Side-chain swaps in a minibinder against cytochrome c552

The target is cytochrome c552 from Epsilonproteobacteria, a member of a family of heme-containing electron carriers. Its binding site combines two short helical stretches with neighboring loops.

Target sequence: MLKKLLVFTMLFAIAYAQMDLTERGKQIFMKYNCNICHKPKDDAAGVGPSLETISIHYLGNERKLVDFLKGESNPIIEPQRFGIMKPQLYKTKHMFEEDYRALAYYLTSINKNQ

Starting sequence of the 79-residue binder: SEEVRKVFEELARLSEQEPEEATDAKIDELLDKINLDEDLEAWSLAIDFAGQLSGPAREVAARVVRIMARIIERRQRQQ

Predicted starting complex, target first:
Amino acid sequence: MLKKLLVFTMLFAIAYAQMDLTERGKQIFMKYNCNICHKPKDDAAGVGPSLETISIHYLGNERKLVDFLKGESNPIIEPQRFGIMKPQLYKTKHMFEEDYRALAYYLTSINKNQ
Amino acid sequence: SEEVRKVFEELARLSEQEPEEATDAKIDELLDKINLDEDLEAWSLAIDFAGQLSGPAREVAARVVRIMARIIERRQRQQ
């Protein structure tokens, strides 16, 4: 009985550690309400670049997107509009490195999973 | 600040109770009462507020966020 409980708890921990980066990144994206401004495709209801546009500009360079999200690199999309995005980067300043990587993976995933 | 809180309370009321009265002109009028460039906490709170809504109220809140973005961008370009 005790061994079966330990096996179940270990399997749960393994499944949690195997959580898809896209899903973890989506949870972070929604948690910080990034979806209010960043829509899947460009449309009049959006405020910043769409996920499609982000994916195109950061394709193959997710590390640079992570650096941007951490405030460590300059914007390459609509740099004249960085002033409205900069406060949002401050909201996520204390996230762990793996959270930044998950968020960046999600932001570029729309072109990967279509 | 007290002014920011009052403005968002009225915007919330319009969003939830009178969405048809929440024209872009009315929203712009209310937002003119606060200095958004000096109070970026208001910008972050508006985004979070919109995230909590659904239906017509969320549509109004999203328009508020869009209008706020334009105001902030305009003022930053003037500096």

All structures and binding effects here are model predictions, and experiments might show otherwise.

The site offers nonpolar surface at target I36, V47, I84 and P87, along with polar N33 and positively charged R81 and K91. The binder meets it with its third and fourth helices. Each candidate carries several swaps in the binder and is compared with the parent, the best design so far, which is initially the starting design.

For the L40F, G51Q and R66T candidate, the interface is predicted to bind far worse. In the parent, L40 rests on target P87 and R66 lies against target A45 and V47. Threonine may replace arginine poorly, but the candidate cannot be placed reliably on the target, so its contacts are unknown.

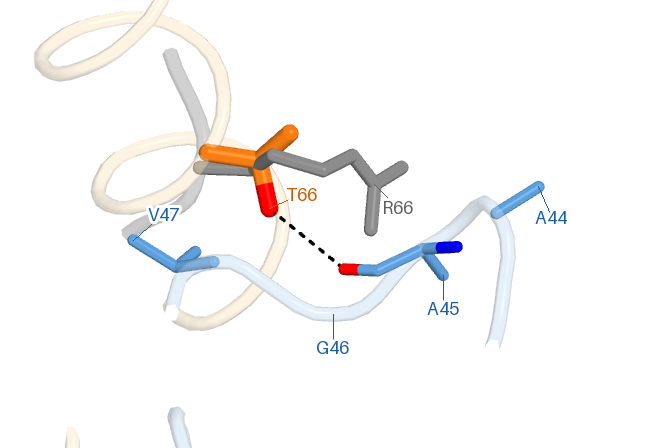
R66T near target A45 and V47, with the old side chain gray, the new one orange and target residues blue. Only one of the repeated predictions is pictured each time, with dashes for its possible hydrogen bonds; a bond that most other predictions lack is treated as absent in the text.

The predicted affinity conferred by S44D, A50H and E73L trails the parent's by a wide margin. Binder E73 normally touches target I84 and forms a salt bridge with target R81, a pairing leucine cannot make. Histidine may also fit poorly against target I36, where binder A50 sits. No dependable complex emerges to distinguish these explanations.

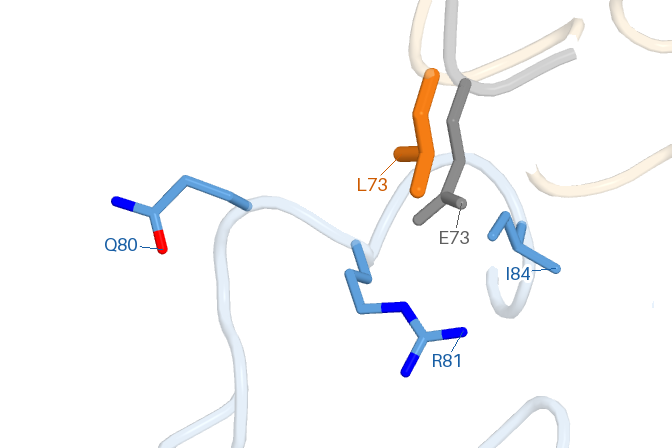
E73L beside target Q80, R81 and I84.

Together, A50L, V65M and E73L render the modelled binder far less sticky toward the target. Binder A50 and V65 both meet target I36, from different helices, and enlarging both may overfill that space. The charge facing target R81 is again removed, and the binding geometry is unresolved.

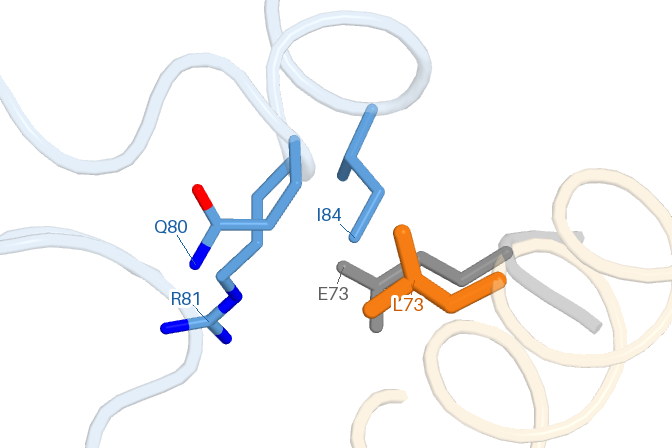
E73L with target Q80, R81 and I84.

With A50Q, R66E and A69L, predicted binding weakens sharply. Binder A69 only grazes target V47 and I84, but that need not mean there is room for leucine. The other swaps add polar bulk beside target I36 and reverse the charge by target A45. Without a credible bound structure, the cause stays open.

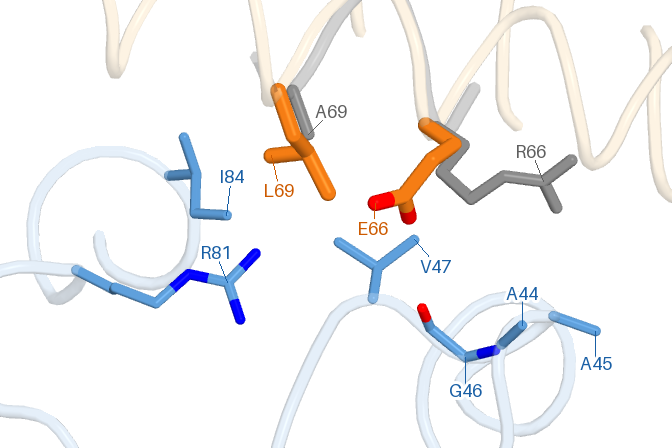
R66E and A69L laid onto the parent's pose, near target A45, V47, R81 and I84.

With the parent as the baseline, I47M, A50S and E73I greatly lower computed affinity. Binder I47 and A50 give target I36 a nonpolar cover, which flexible methionine and polar serine may reproduce poorly. Isoleucine also cannot form the salt bridge to target R81. The new contacts are uncertain.

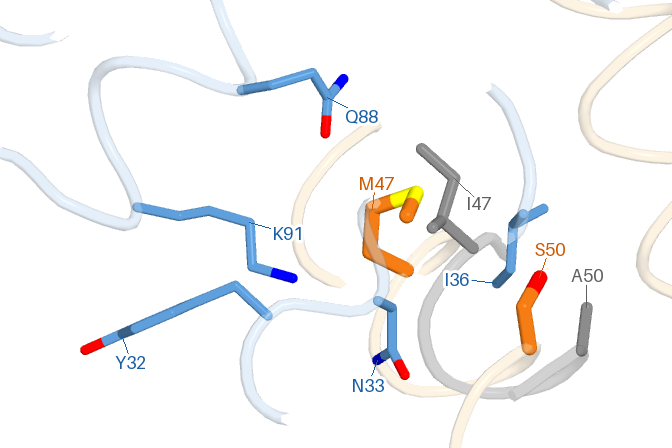
I47M and A50S near target Y32, N33 and I36.

A50L, V65M and R66V make predicted binding much weaker. This candidate keeps binder E73 yet finds no convincing orientation, so retaining that charge is not enough. Crowding at target I36 and lost contact with target A45 are both plausible causes.

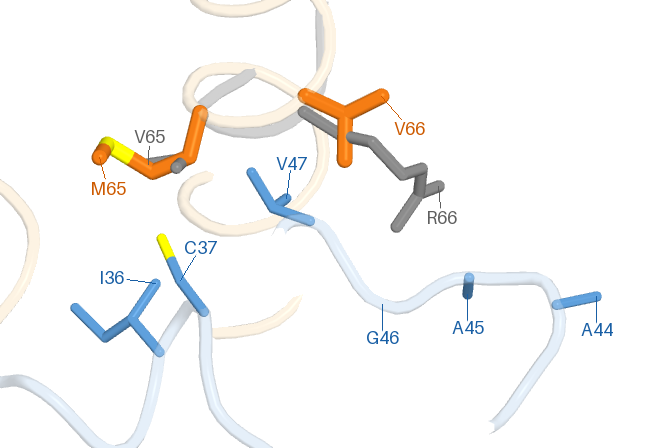
R66V and V65M near target I36, A45 and V47.

The I47T, V65A and Q76A candidate is expected to bind far worse. All three side chains shrink, probably withdrawing packing from target I36 and, at binder position 76, from target G83. No reliable placement confirms this.

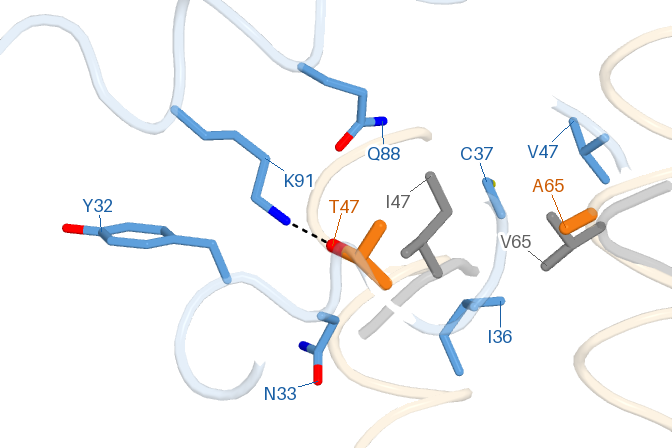
I47T and V65A near target N33, I36 and V47.

The computed affinity conferred by W43H, S44T and Q76E falls far below the parent's. Binder W43 lies against target I84 and P87 and hydrogen-bonds to the I84 backbone, while binder S44 skims target Q88 and K91. The more polar histidine may suit this patch poorly, although the complex is unresolved and either other swap could contribute.

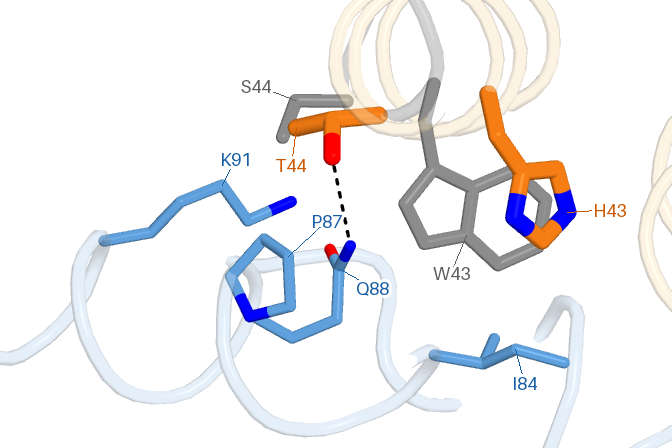
S44T and W43H beside target I84, P87, Q88 and K91.

L40E, R58K and R66K leave the binder less sticky in the prediction. Both lysines preserve positive charge, though not arginine's flat end group, and binder R58 has only marginal contact with target N35 and I36. Glutamate puts a charge where leucine meets target P87, a possible mismatch. Where the new side chains settle is unclear.

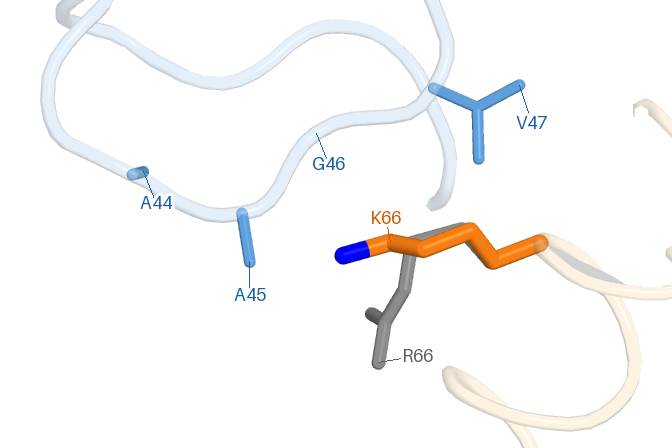
R66K beside target A44, A45, G46 and V47.

With D48N, A50I and V65I, modelled binding weakens greatly. Binder D48 hydrogen-bonds to target N33 and forms a salt bridge with target K91, which neutral asparagine cannot preserve. The two isoleucines may also crowd target I36, though the structure is too uncertain to tell.

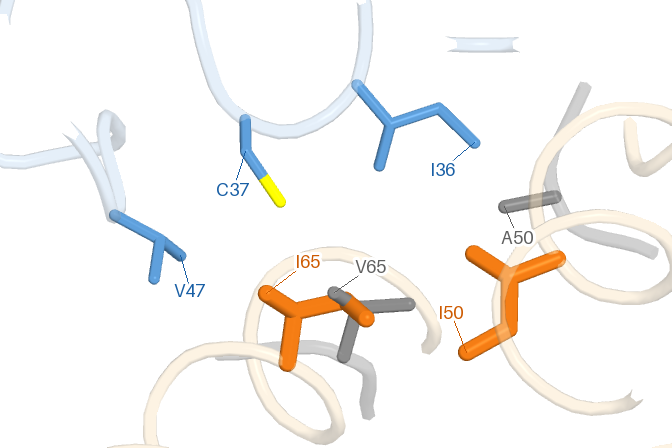
V65I and A50I near target I36, C37 and V47.

Relative to the parent, S44W, D48S and Q76N sharply lower predicted affinity. Target K91 again loses its acidic partner, a bulky ring replaces serine near target Q88, and the side chain reaching target G83 shortens. Any of these could matter, and no dependable binding arrangement emerges.

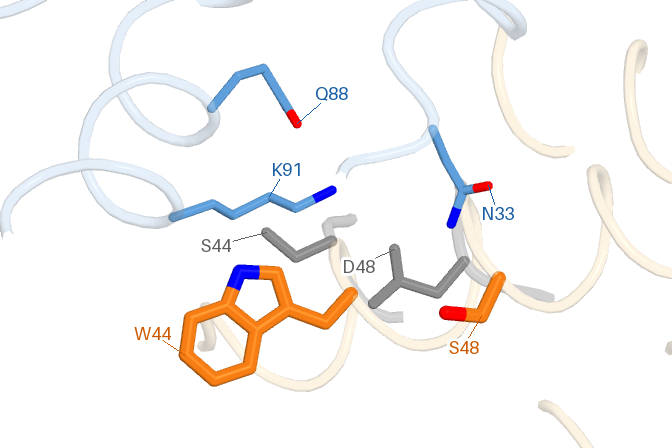
S44W and D48S near target N33, Q88 and K91.

R66W, A69M and I72V make computed binding weaker. The first two swaps add bulk near target V47, and the third shortens a side chain touching target I84. The fourth helix may sit less evenly as a result, but no trustworthy placement is available.

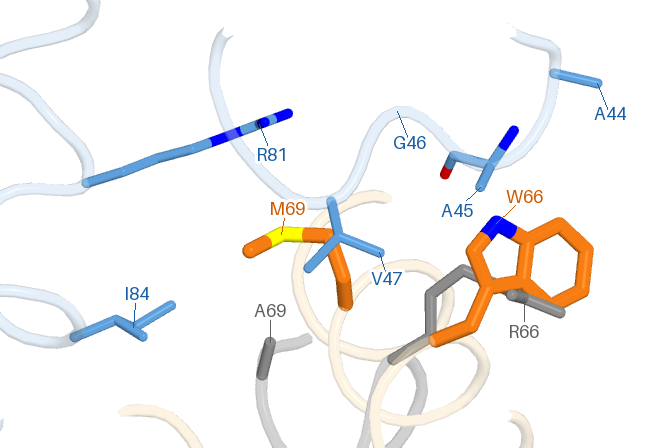
R66W and A69M near target A45, V47, R81 and I84.

For the D24E, W43F and P56A candidate, the interface is predicted to bind about as well as the parent's. Binder positions 24 and 56 make no persistent target contact before or after. Phenylalanine still meets target I84 but loses the backbone hydrogen bond and the contact with target P87. Binder S44 gains a hydrogen bond to target Q88, perhaps compensating. The starting design remains the parent.

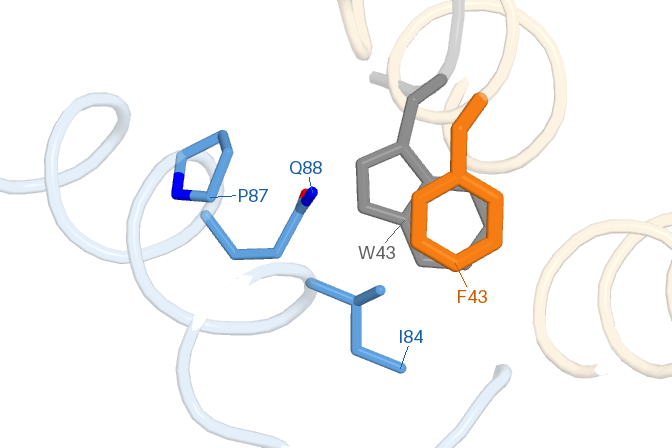
W43F beside target I84, P87 and Q88.

The predicted affinity conferred by S44G, A50F and Q76D lags far behind the parent's. Glycine may loosen the third helix near target Q88, phenylalanine may not fit alanine's space against target I36, and aspartate brings a shorter, charged group toward target G83. The contacts themselves cannot be determined.

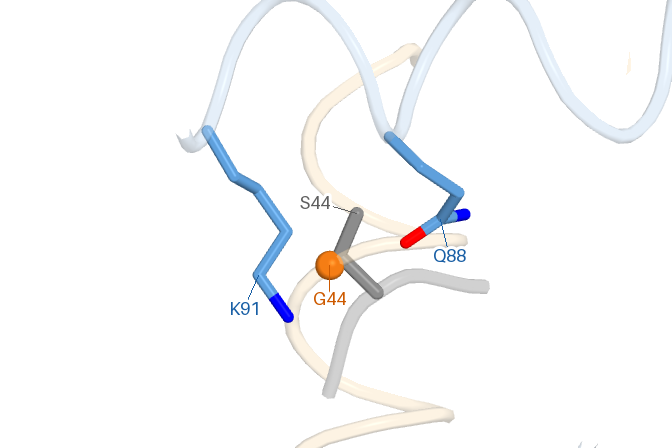
S44G near target Q88 and K91.

D39Q, L53Q and M68L render the modelled binder far stickier toward the target. None of these positions touches the target consistently, before or after. Elsewhere, binder S44 gains a hydrogen bond to target Q88, and binder Q76 gains one to the backbone of target G83. Binder W43 loses its bond to the target I84 backbone, and binder I72 loses its packing against that residue. The swaps may act indirectly by adjusting how the helices sit, but the contacts do not reveal which is responsible. This candidate becomes the parent.

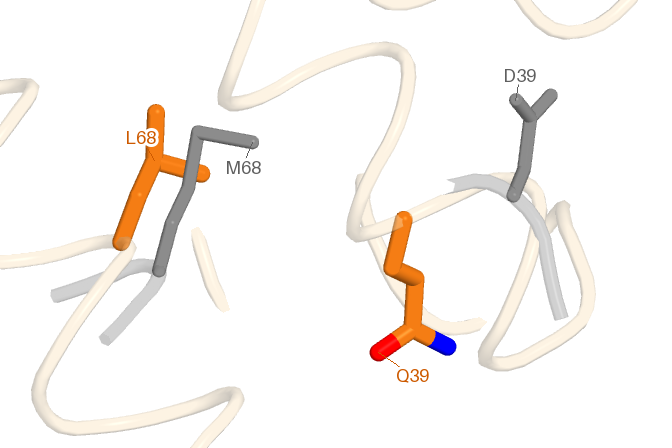
D39Q and M68L, with the old binder laid onto the new pose and no target residue close enough to be drawn.

With D28E, E73W and Q76M, predicted binding weakens sharply. Binder D28 has no lasting target contact, but the other swaps remove the charge paired with target R81 and the amide near the target G83 backbone, where the parent makes a hydrogen bond. Losing these polar links is a plausible cause, although the complex cannot be modelled reliably.

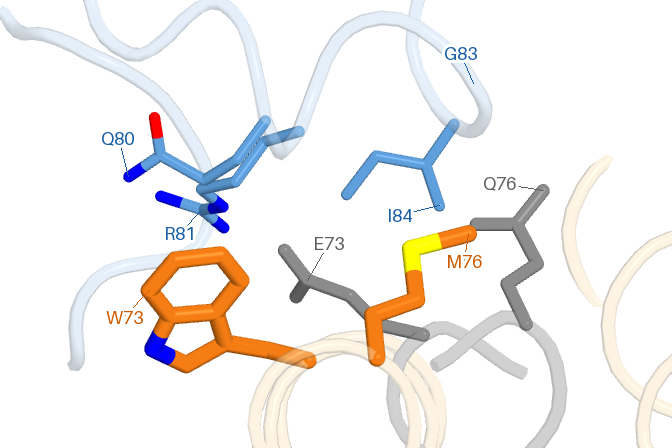
E73W and Q76M near target R81, G83 and I84.

With the parent as the baseline, R58H, R66V and Q76M lower computed affinity. Histidine now rests against target I36. Valine keeps contact with target V47 and methionine with target G83, but the parent's hydrogen bonds to the target A45 and G83 backbones disappear, as does packing against A45. Binder A69, R70 and I72 gain contacts with target V47, A44 and I84, respectively, while binder D48, A50 and E73 lose theirs with target N33, I36 and I84. The gains apparently do not offset the losses.

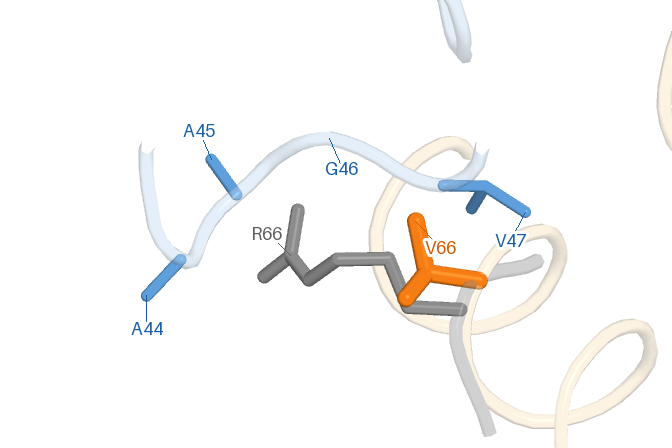
R66V beside target A44, A45, G46 and V47.

E9R, W43F and F49Y make predicted binding stronger. Binder positions 9 and 49 have no sustained target contact in either design. Where tryptophan lies firmly against target I84, phenylalanine only brushes I84 and Q88, and binder R66 loses its hydrogen bond to the target A45 backbone. These contacts do not explain the gain, and no single swap can be credited. All three are carried forward.

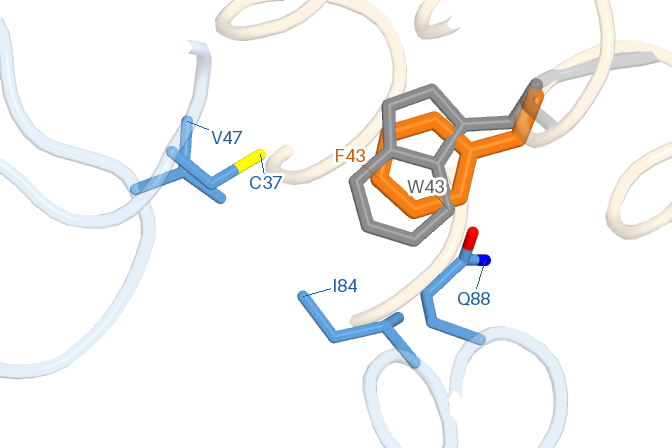
W43F near target C37, V47, I84 and Q88.

This last candidate is the best overall. It carries E9R, D39Q, W43F, F49Y, L53Q and M68L, has a confidently modelled interface, and is predicted to bind far better than the starting design.

Final sequence: SEEVRKVFRELARLSEQEPEEATDAKIDELLDKINLDEQLEAFSLAIDYAGQQSGPAREVAARVVRILARIIERRQRQQ

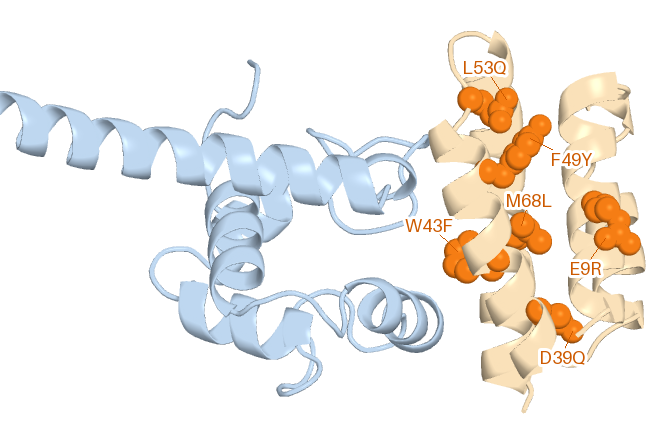
The final complex, with the target pale blue, the binder pale orange and side chains that differ from the start as orange spheres.

The predictions favor a closely fitted nonpolar face, with binder I47, small A50 and V65 around target I36, and binder L40 on target I84 and P87. They favor acidic side chains at binder positions 48 and 73, with D48 engaging target N33 and K91 and E73 pairing with target R81. Small, polar binder S44 hydrogen-bonds to target Q88 and, through its backbone, to target K91. Binder Q76 bonds to the target G83 backbone, and long binder R66 lies along target A45 and V47. Binder position 43 tolerates phenylalanine in place of tryptophan.

Because the swaps come in groups, these preferences are inferences. With that caveat, the predictions argue against resizing the side chains around target I36 or making them polar, neutralizing either acid, or replacing binder L40, S44, R66 or Q76. Both predicted gains come from candidates that keep these residues and mostly change positions outside the direct interface.